# Mutating a minibinder against a ChrB domain protein

The target was a chromate resistance protein ChrB domain-containing protein from Actinomycetes, possibly a single domain of it: MLWVTRPRLHLDRVASPWLVDRFVDVDAKFDFVDEGEDVPADAIALTIPGAELGPLDADGSTFRKILRKYSLTDPVLAKMADCVEAGIAISLQKDLPRSSQKDLPQLSEDLLQHAASLAFFAEGMAVLYPDDHENLRQSFPFYDALYISMWANYGEGAPGFPEHPRKRIDQIQEARDWTAFFGKK

The starting design was a 68-residue minibinder: SRERAEELLKRLEELAAKGKKLTEEERIEFKETFMDLYYMEGLTKEEKERIFELMYQVAADLGIDLPF

Backbone model:
Amino acid sequence: MLWVTRPRLHLDRVASPWLVDRFVDVDAKFDFVDEGEDVPADAIALTIPGAELGPLDADGSTFRKILRKYSLTDPVLAKMADCVEAGIAISLQKDLPRSSQKDLPQLSEDLLQHAASLAFFAEGMAVLYPDDHENLRQSFPFYDALYISMWANYGEGAPGFPEHPRKRIDQIQEARDWTAFFGKK
Amino acid sequence: SRERAEELLKRLEELAAKGKKLTEEERIEFKETFMDLYYMEGLTKEEKERIFELMYQVAADLGIDLPF
């Protein structure tokens, strides 16, 4: 399936394609439409205003909307959604006076560190890879590594999503020798 | 409070209406006001939708890429 988002990728517009590619659509292909361009009739819009899987709003980030729509109940993915949303907040307020910045009271300090790292890397990756296709290709291993690490620290078992198309889930699961790598918590 | 929420919503509307005419100080105030409302309890679904609409409008007016 073709999935399309806005160009000049940042944060949710990288994390959401990663989620689609790894957990939703084994045949996912990505492209980008500028403001005022039409979304192809056979494409699914990500993070485009007015779309079902639209940008952050009262119902959450695009990442969280994907979790809900496709019934992805993995507790690590839920924590990644929290990190994406907190990372958006960090990105929005980072140039405000420190006295005006809001605390993010709904996340543990560890998850706030992941959120800040996601925001930091997304900014740097956009500069490093101005080609959005390259940005996605180079960014996905970082999200894979985050998922693996979060499983080692926050997971309660192997993900069991028999209904998920698996482009890379088996590869992620095969790479998860986290008992030998991190030890079980 | 409800009264604080209505005050902030009104201010957010006023700032967004300036669009490209927002000063740097007003851009900061817009972000501060948005963040206050974003984390505020007791907003209706319609009010939450409205604050995001205003953010997207301002971003478009100023040519700002959003992280969402």
């Amino acid at each position: 399936m073709l999935w399309v988002t806005r160009p000049r990728l940042h944060l949710d517009r990288v994390a959401s394609p990663w989620l689609v590619d790894r957990f939703v659509d084994v045949d996912a292909k990505f492209d980008f439409v500028d403001e005022g361009e039409d979304v192809p009739a056979d494409a699914i819009a990500l993070t485009i205003p007015g779309a079902e899987l639209g940008p952050l709003d009262a119902d959450g980030s695009t990442f969280r909307k994907i979790l809900r729509k496709y019934s992805l109940t993995d507790p690590v993915l839920a924590k990644m959604a929290d990190c994406v949303e907190a990372g958006i907040a960090i990105s929005l307020q980072k140039d405000l006076p420190r006295s005006s910045q809001k605390d993010l009271p709904q996340l543990s300090e560890d998850l706030l560190q992941h959120a800040a790292s996601l925001a930091f890397f997304a900014e740097g990756m956009a500069v490093l890879y101005p080609d959005d296709h390259e940005n996605l290709r180079q960014s996905f291993p970082f999200y894979d590594a985050l998922y693996i690490s979060m499983w080692a620290n926050y997971g309660e078992g192997a993900p069991g999503f028999p209904e998920h198309p698996r482009k890379r889930i088996d590869q992620i699961q095969e790479a998860r020798d986290w008992t030998a790598f991190f030890g079980k918590k | 409070s409800r009264e604080r929420a209505e005050e902030l919503l009104k201010r957010l509307e006023e700032l967004a209406a300036k669009g490209k005419k927002l000063t740097e100080e007003e851009r900061i105030e817009f972000k501060e006001t948005f963040m206050d409302l974003y984390y505020m309890e007791g907003l209706t679904k319609e009010e939450k939708e409205r604050i995001f609409e205003l953010m997207y409008q301002v971003a478009a007016d100023l040519g700002i890429d959003l992280p969402f």

The site combined a largely hydrophobic helical surface, including target I88, A89 and L92, with several loops. The binder's second helix lay against that surface and reached target L96 and K102. Its third helix met the target loop from P55 to D59, and its tail ran along the target stretch from R6 to R13.

All structures and outcomes here were computed with a structural model, so they are plausible predictions that no experiment has verified.

## F52L

The first design, F52L, scored about level with the start, which remained the running best. Leucine at this third-helix position rested against target L56 and D57 just as phenylalanine had, suggesting that the aromatic ring was dispensable.

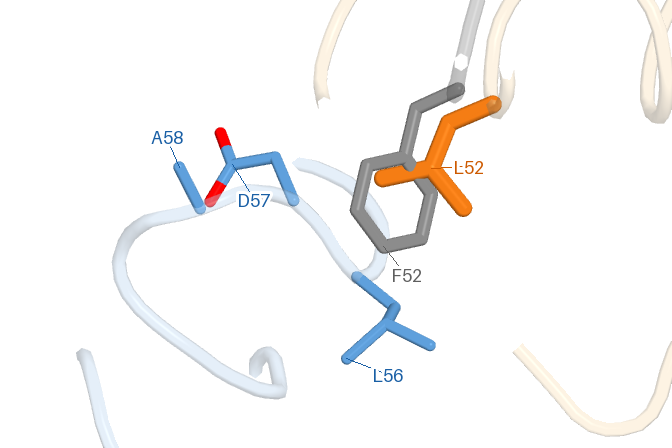
F52L, with the old side chain in gray, the new one in orange, and target L56, D57 and A58 in blue. Only one of the repeated predictions is pictured each time, with dashes for its possible hydrogen bonds; a bond that most other predictions lack is treated as absent in the text.

## F34N

In the second helix, F34N was predicted to diminish binding. The phenylalanine had only grazed target L92, yet the mutant could not be placed reliably on the target. The ring may have supported the binder's own fold, a job poorly suited to polar asparagine.

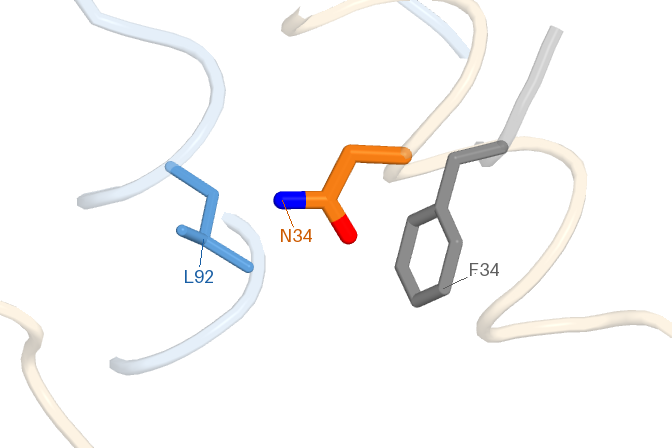
F34N beside target L92.

## D36E

Lengthening a second-helix acid with D36E made no appreciable difference. Glutamate still touched target K102 but lost aspartate's salt bridge to it, so that charge pairing probably contributed little.

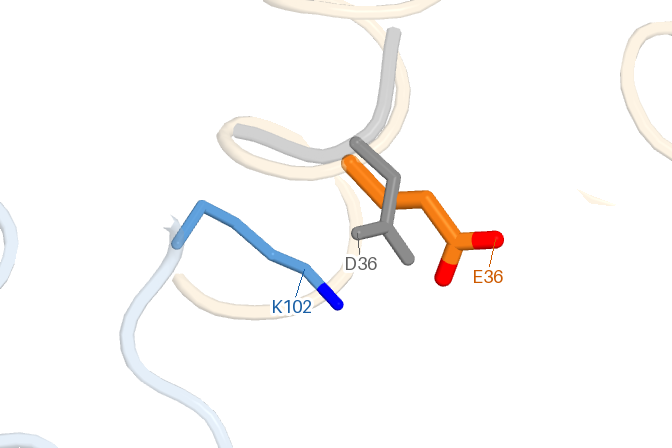
D36E beside target K102.

## F52V

F52V scored on a par with the start. The smaller valine touched target P55 instead of L56 and D57, while binder Y56 traded a hydrogen bond to the target L56 backbone for packing against target R6 and P49.

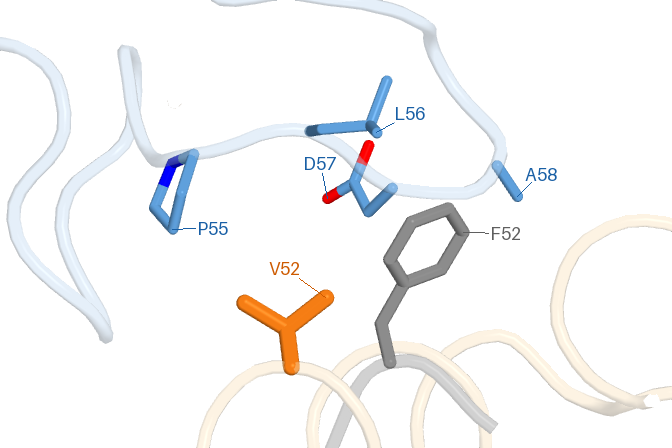
F52V with target P55, L56, D57 and A58.

## M35D

M35D, in the second helix, scored far below the start. Methionine had nestled against target A89, L92 and Q93, and with aspartate no dependable bound arrangement emerged. Burying a short, charged side chain on this mostly nonpolar patch would likely be costly.

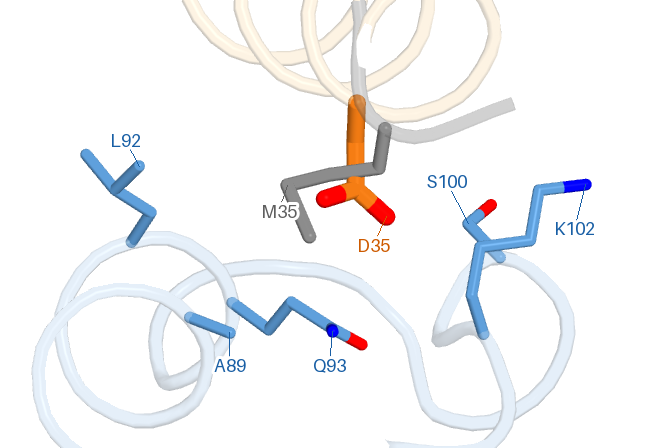
M35D among target A89, L92, Q93, S100 and K102.

## D65N

The tail mutation D65N was predicted to boost binding, and this design became the running best. Aspartate had formed a salt bridge with target R8. Asparagine instead hydrogen-bonded to the backbone of target R8 and to target R13. An amide can both donate and accept hydrogen bonds, which may have suited this loop better than a negative charge did.

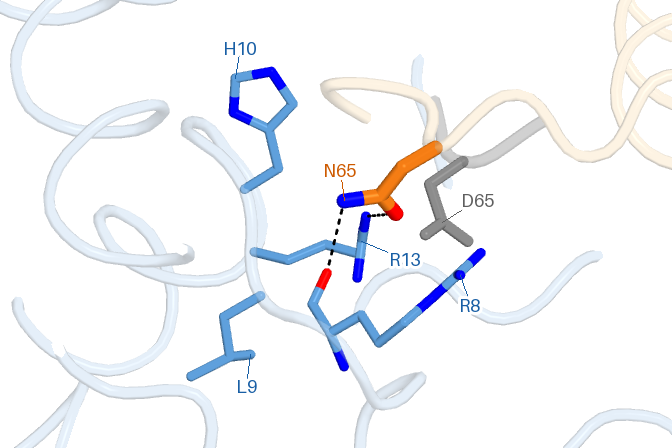
D65N with target R8, L9, H10 and R13.

## L66M

Added to the D65N design, L66M left predicted binding essentially unchanged and was not kept. Both tail residues hydrogen-bonded to target R13 through their backbone, an interaction that needs no particular side chain.

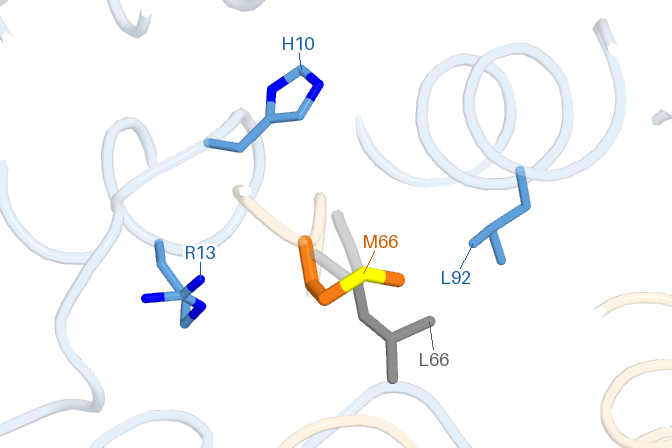
L66M with target H10, R13 and L92.

## R4E

The charge reversal R4E roughly tied with the running best and was also left behind. Neither residue at this first-helix position made lasting contact with the target.

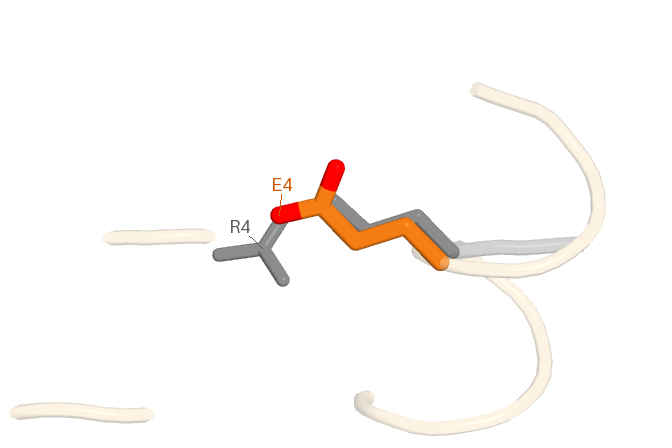
R4E, with no target residue near enough to show.

## K31G

K31G scored below the running best. From the second helix, lysine had hydrogen-bonded to the target L92 backbone, paired with target D95 and leaned on target L96. Glycine only skimmed target L96 and R98, the binder shifted, and binder M35 lost contact with target L92. The long side chain probably helped position the helix, which flexible glycine may also have destabilized.

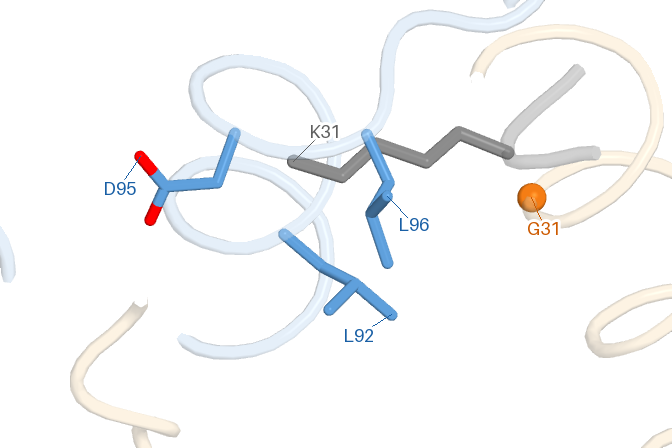
K31G with target L92, D95 and L96.

## F52I and N65Q

Together, F52I and N65Q were predicted to diminish binding. Isoleucine sat against target P49 and P55 rather than L56 and D57. Glutamine lost asparagine's hydrogen bonds to target R8 and R13, merely brushing target H10, E123 and A126. The longer amide may have fitted the loop poorly, but neither mutation was tried alone.

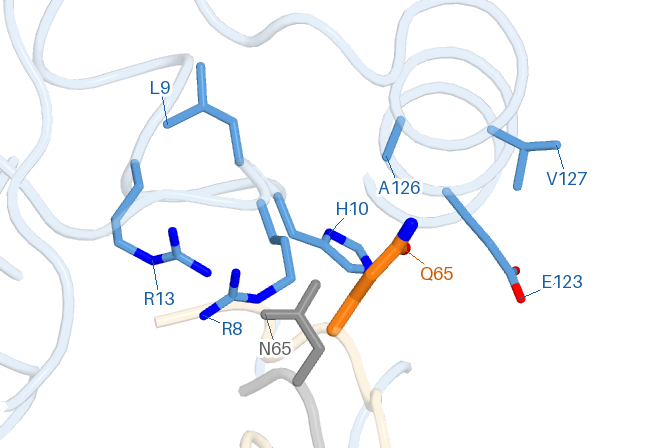
N65Q with nearby target residues, including R8, H10, R13, E123 and A126.

## Y39L and F52L

The design combining Y39L and F52L scored above the running best, and both mutations were carried forward. In the second helix, tyrosine had touched target P105, whereas leucine lay against target K102 and L104. Binder L52 preserved the contacts with target L56 and D57, and binder Y56 gained a hydrogen bond to target R6.

Leucine at position 39 plausibly suited the target's leucine and the hydrocarbon stem of its lysine. F52L alone had been neutral, but that was before D65N, so the gain may have needed both mutations.

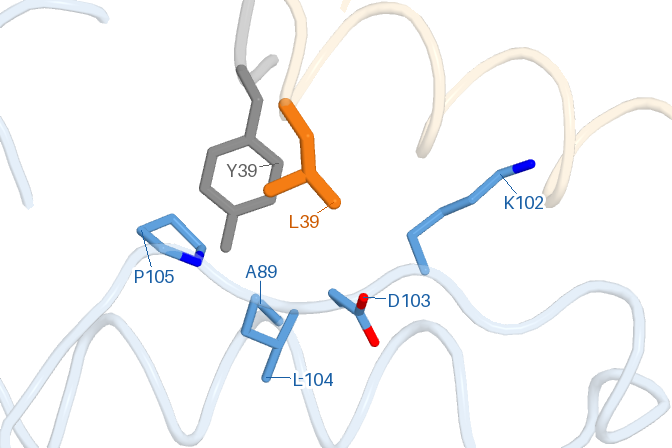
Y39L with target A89 and K102 through P105.

## M35K and L66R

Pairing M35K with L66R was predicted to diminish binding sharply. Methionine had contacted target A89 and Q93, and the leucine backbone had bonded to target R13, but the double mutant gave no trustworthy complex. As with M35D, charge at position 35 was a plausible cause, although the arginine could have contributed.

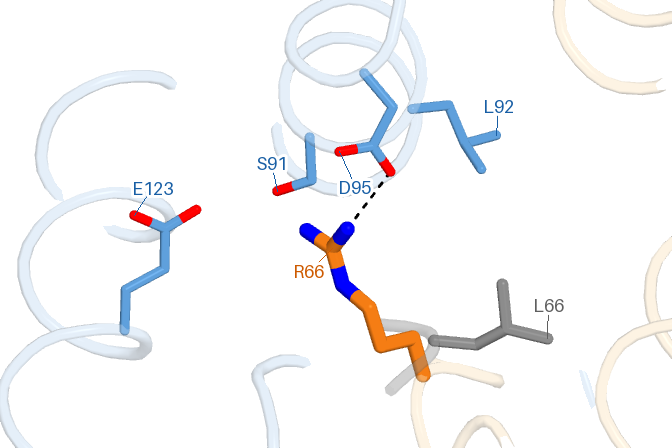
L66R with target S91, L92, D95 and E123.

## E49D

E49D, in the third helix, scored above the running best and was kept. Glutamate had pressed against target D57 and A58, bringing like charges together. Aspartate remained near target D57 but no longer packed against it, and it hydrogen-bonded to the target A58 backbone. The shorter reach apparently fitted better despite the remaining repulsion.

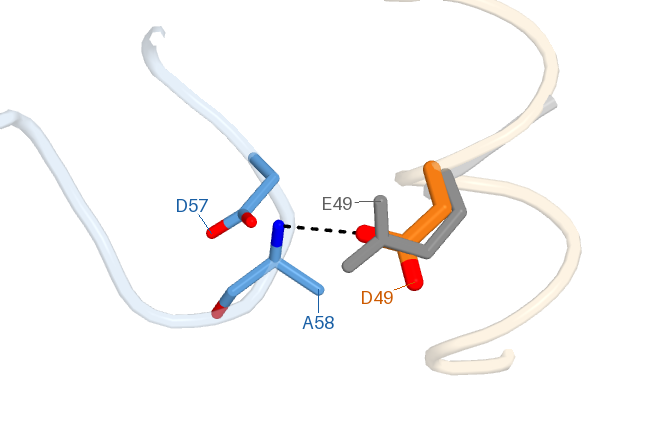
E49D beside target D57 and A58.

## F68Y

At the tail's tip, F68Y was predicted to boost binding and joined the running best. Tyrosine retained the backbone hydrogen bond to target R6 and the packing against target L56 and I88, while exchanging target L92 for P55. Binder Y38 also gained contact with target A89. No hydrogen bond appeared for the new hydroxyl, so better seating of the ring may explain the gain.

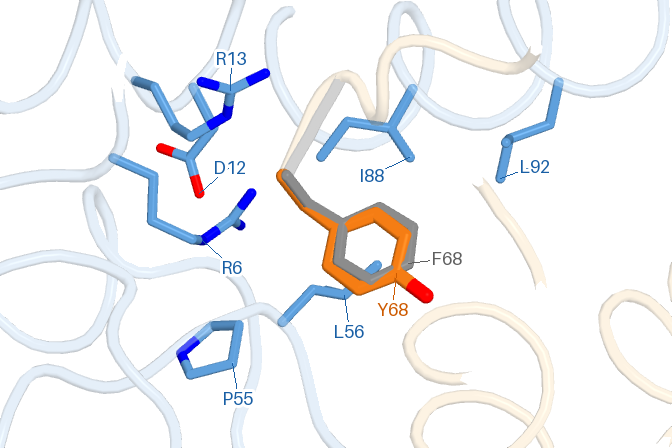
F68Y with surrounding target residues, including R6, P55, L56, I88 and L92.

## Y68S

Y68S scored below the running best. Serine kept the backbone bond to target R6 and added hydrogen bonds to target D12 and the target L56 backbone, but it gave up the ring's packing against target P55 and L56. Binder M35, Y38 and Y56 lost contacts too. The new polar interactions seemingly could not replace aromatic bulk.

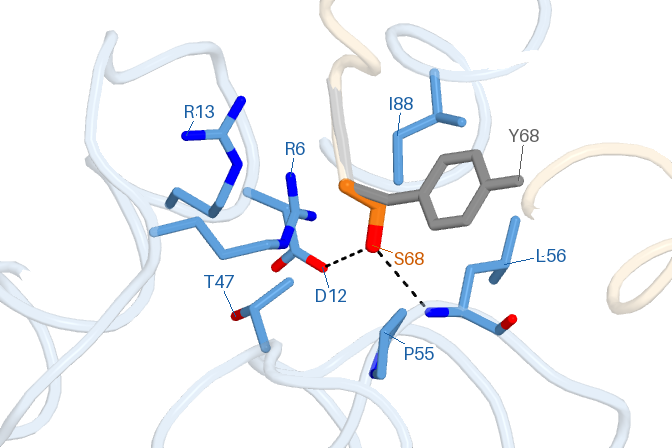
Y68S with surrounding target residues, including R6, D12, P55, L56 and I88.

## K48F

With K48F in the third helix, the design scored far below the running best. Lysine had rested on target A58, while phenylalanine met target D57. Elsewhere, binder K31, L39 and K45 lost their packing against target L96, L104 and A58, respectively, and other contacts formed. A bulky ring replacing a positive charge beside an acidic loop may have unsettled the wider interface, though the contacts did not fully explain so large a drop.

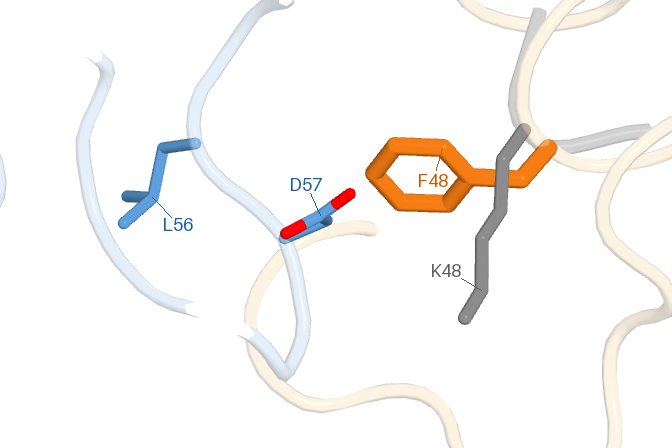
K48F near target L56 and D57, with the old binder overlaid on the new pose.

## The final design

The best design carried Y39L, E49D, F52L, D65N and F68Y: SRERAEELLKRLEELAAKGKKLTEEERIEFKETFMDLYLMEGLTKEEKDRILELMYQVAADLGINLPY

It scored far above the start, and its interface was predicted with confidence.

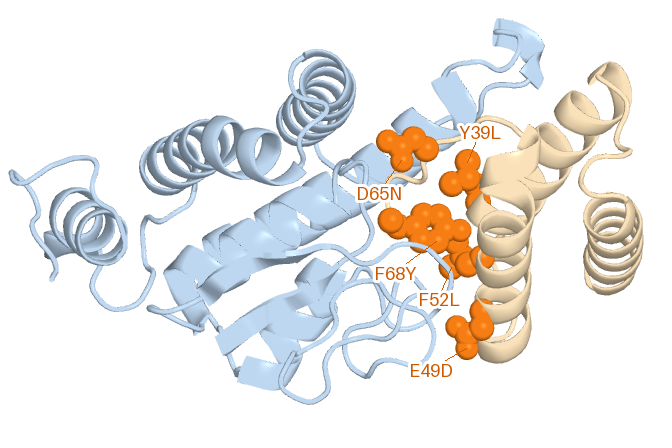
The final complex, with the target in pale blue, the binder in pale orange and the mutated side chains as orange spheres.

## What this target wants from a binder

Along the binder's second helix, the predictions favored nonpolar side chains: methionine at 35 against target L92 and Q93, phenylalanine at 34, and leucine at 39 against target K102 and L104, at least when paired with leucine at 52. They also preferred lysine to glycine at 31, beside target L96.

On the third helix, they favored lysine at 48 and a short aspartate at 49 that could bond to the target A58 backbone. Binder position 52 was more forgiving, accepting phenylalanine, leucine or valine.

In the tail, they favored asparagine at 65 for hydrogen bonds to target R8 and R13, and an aromatic ring at 68, preferably tyrosine, against target P55, L56 and I88. Binder L66 contributed through its backbone. Binder P67 nestled among target H10, L11, I88, S91 and L92, but was never varied.

The predictions argued against charge at binder position 35, a small polar residue at 34 or 68, and a bulky ring at 48. Salt bridges at 36 and 65 appeared expendable, so close nonpolar packing and well-placed hydrogen bonds to the target backbone looked like better priorities.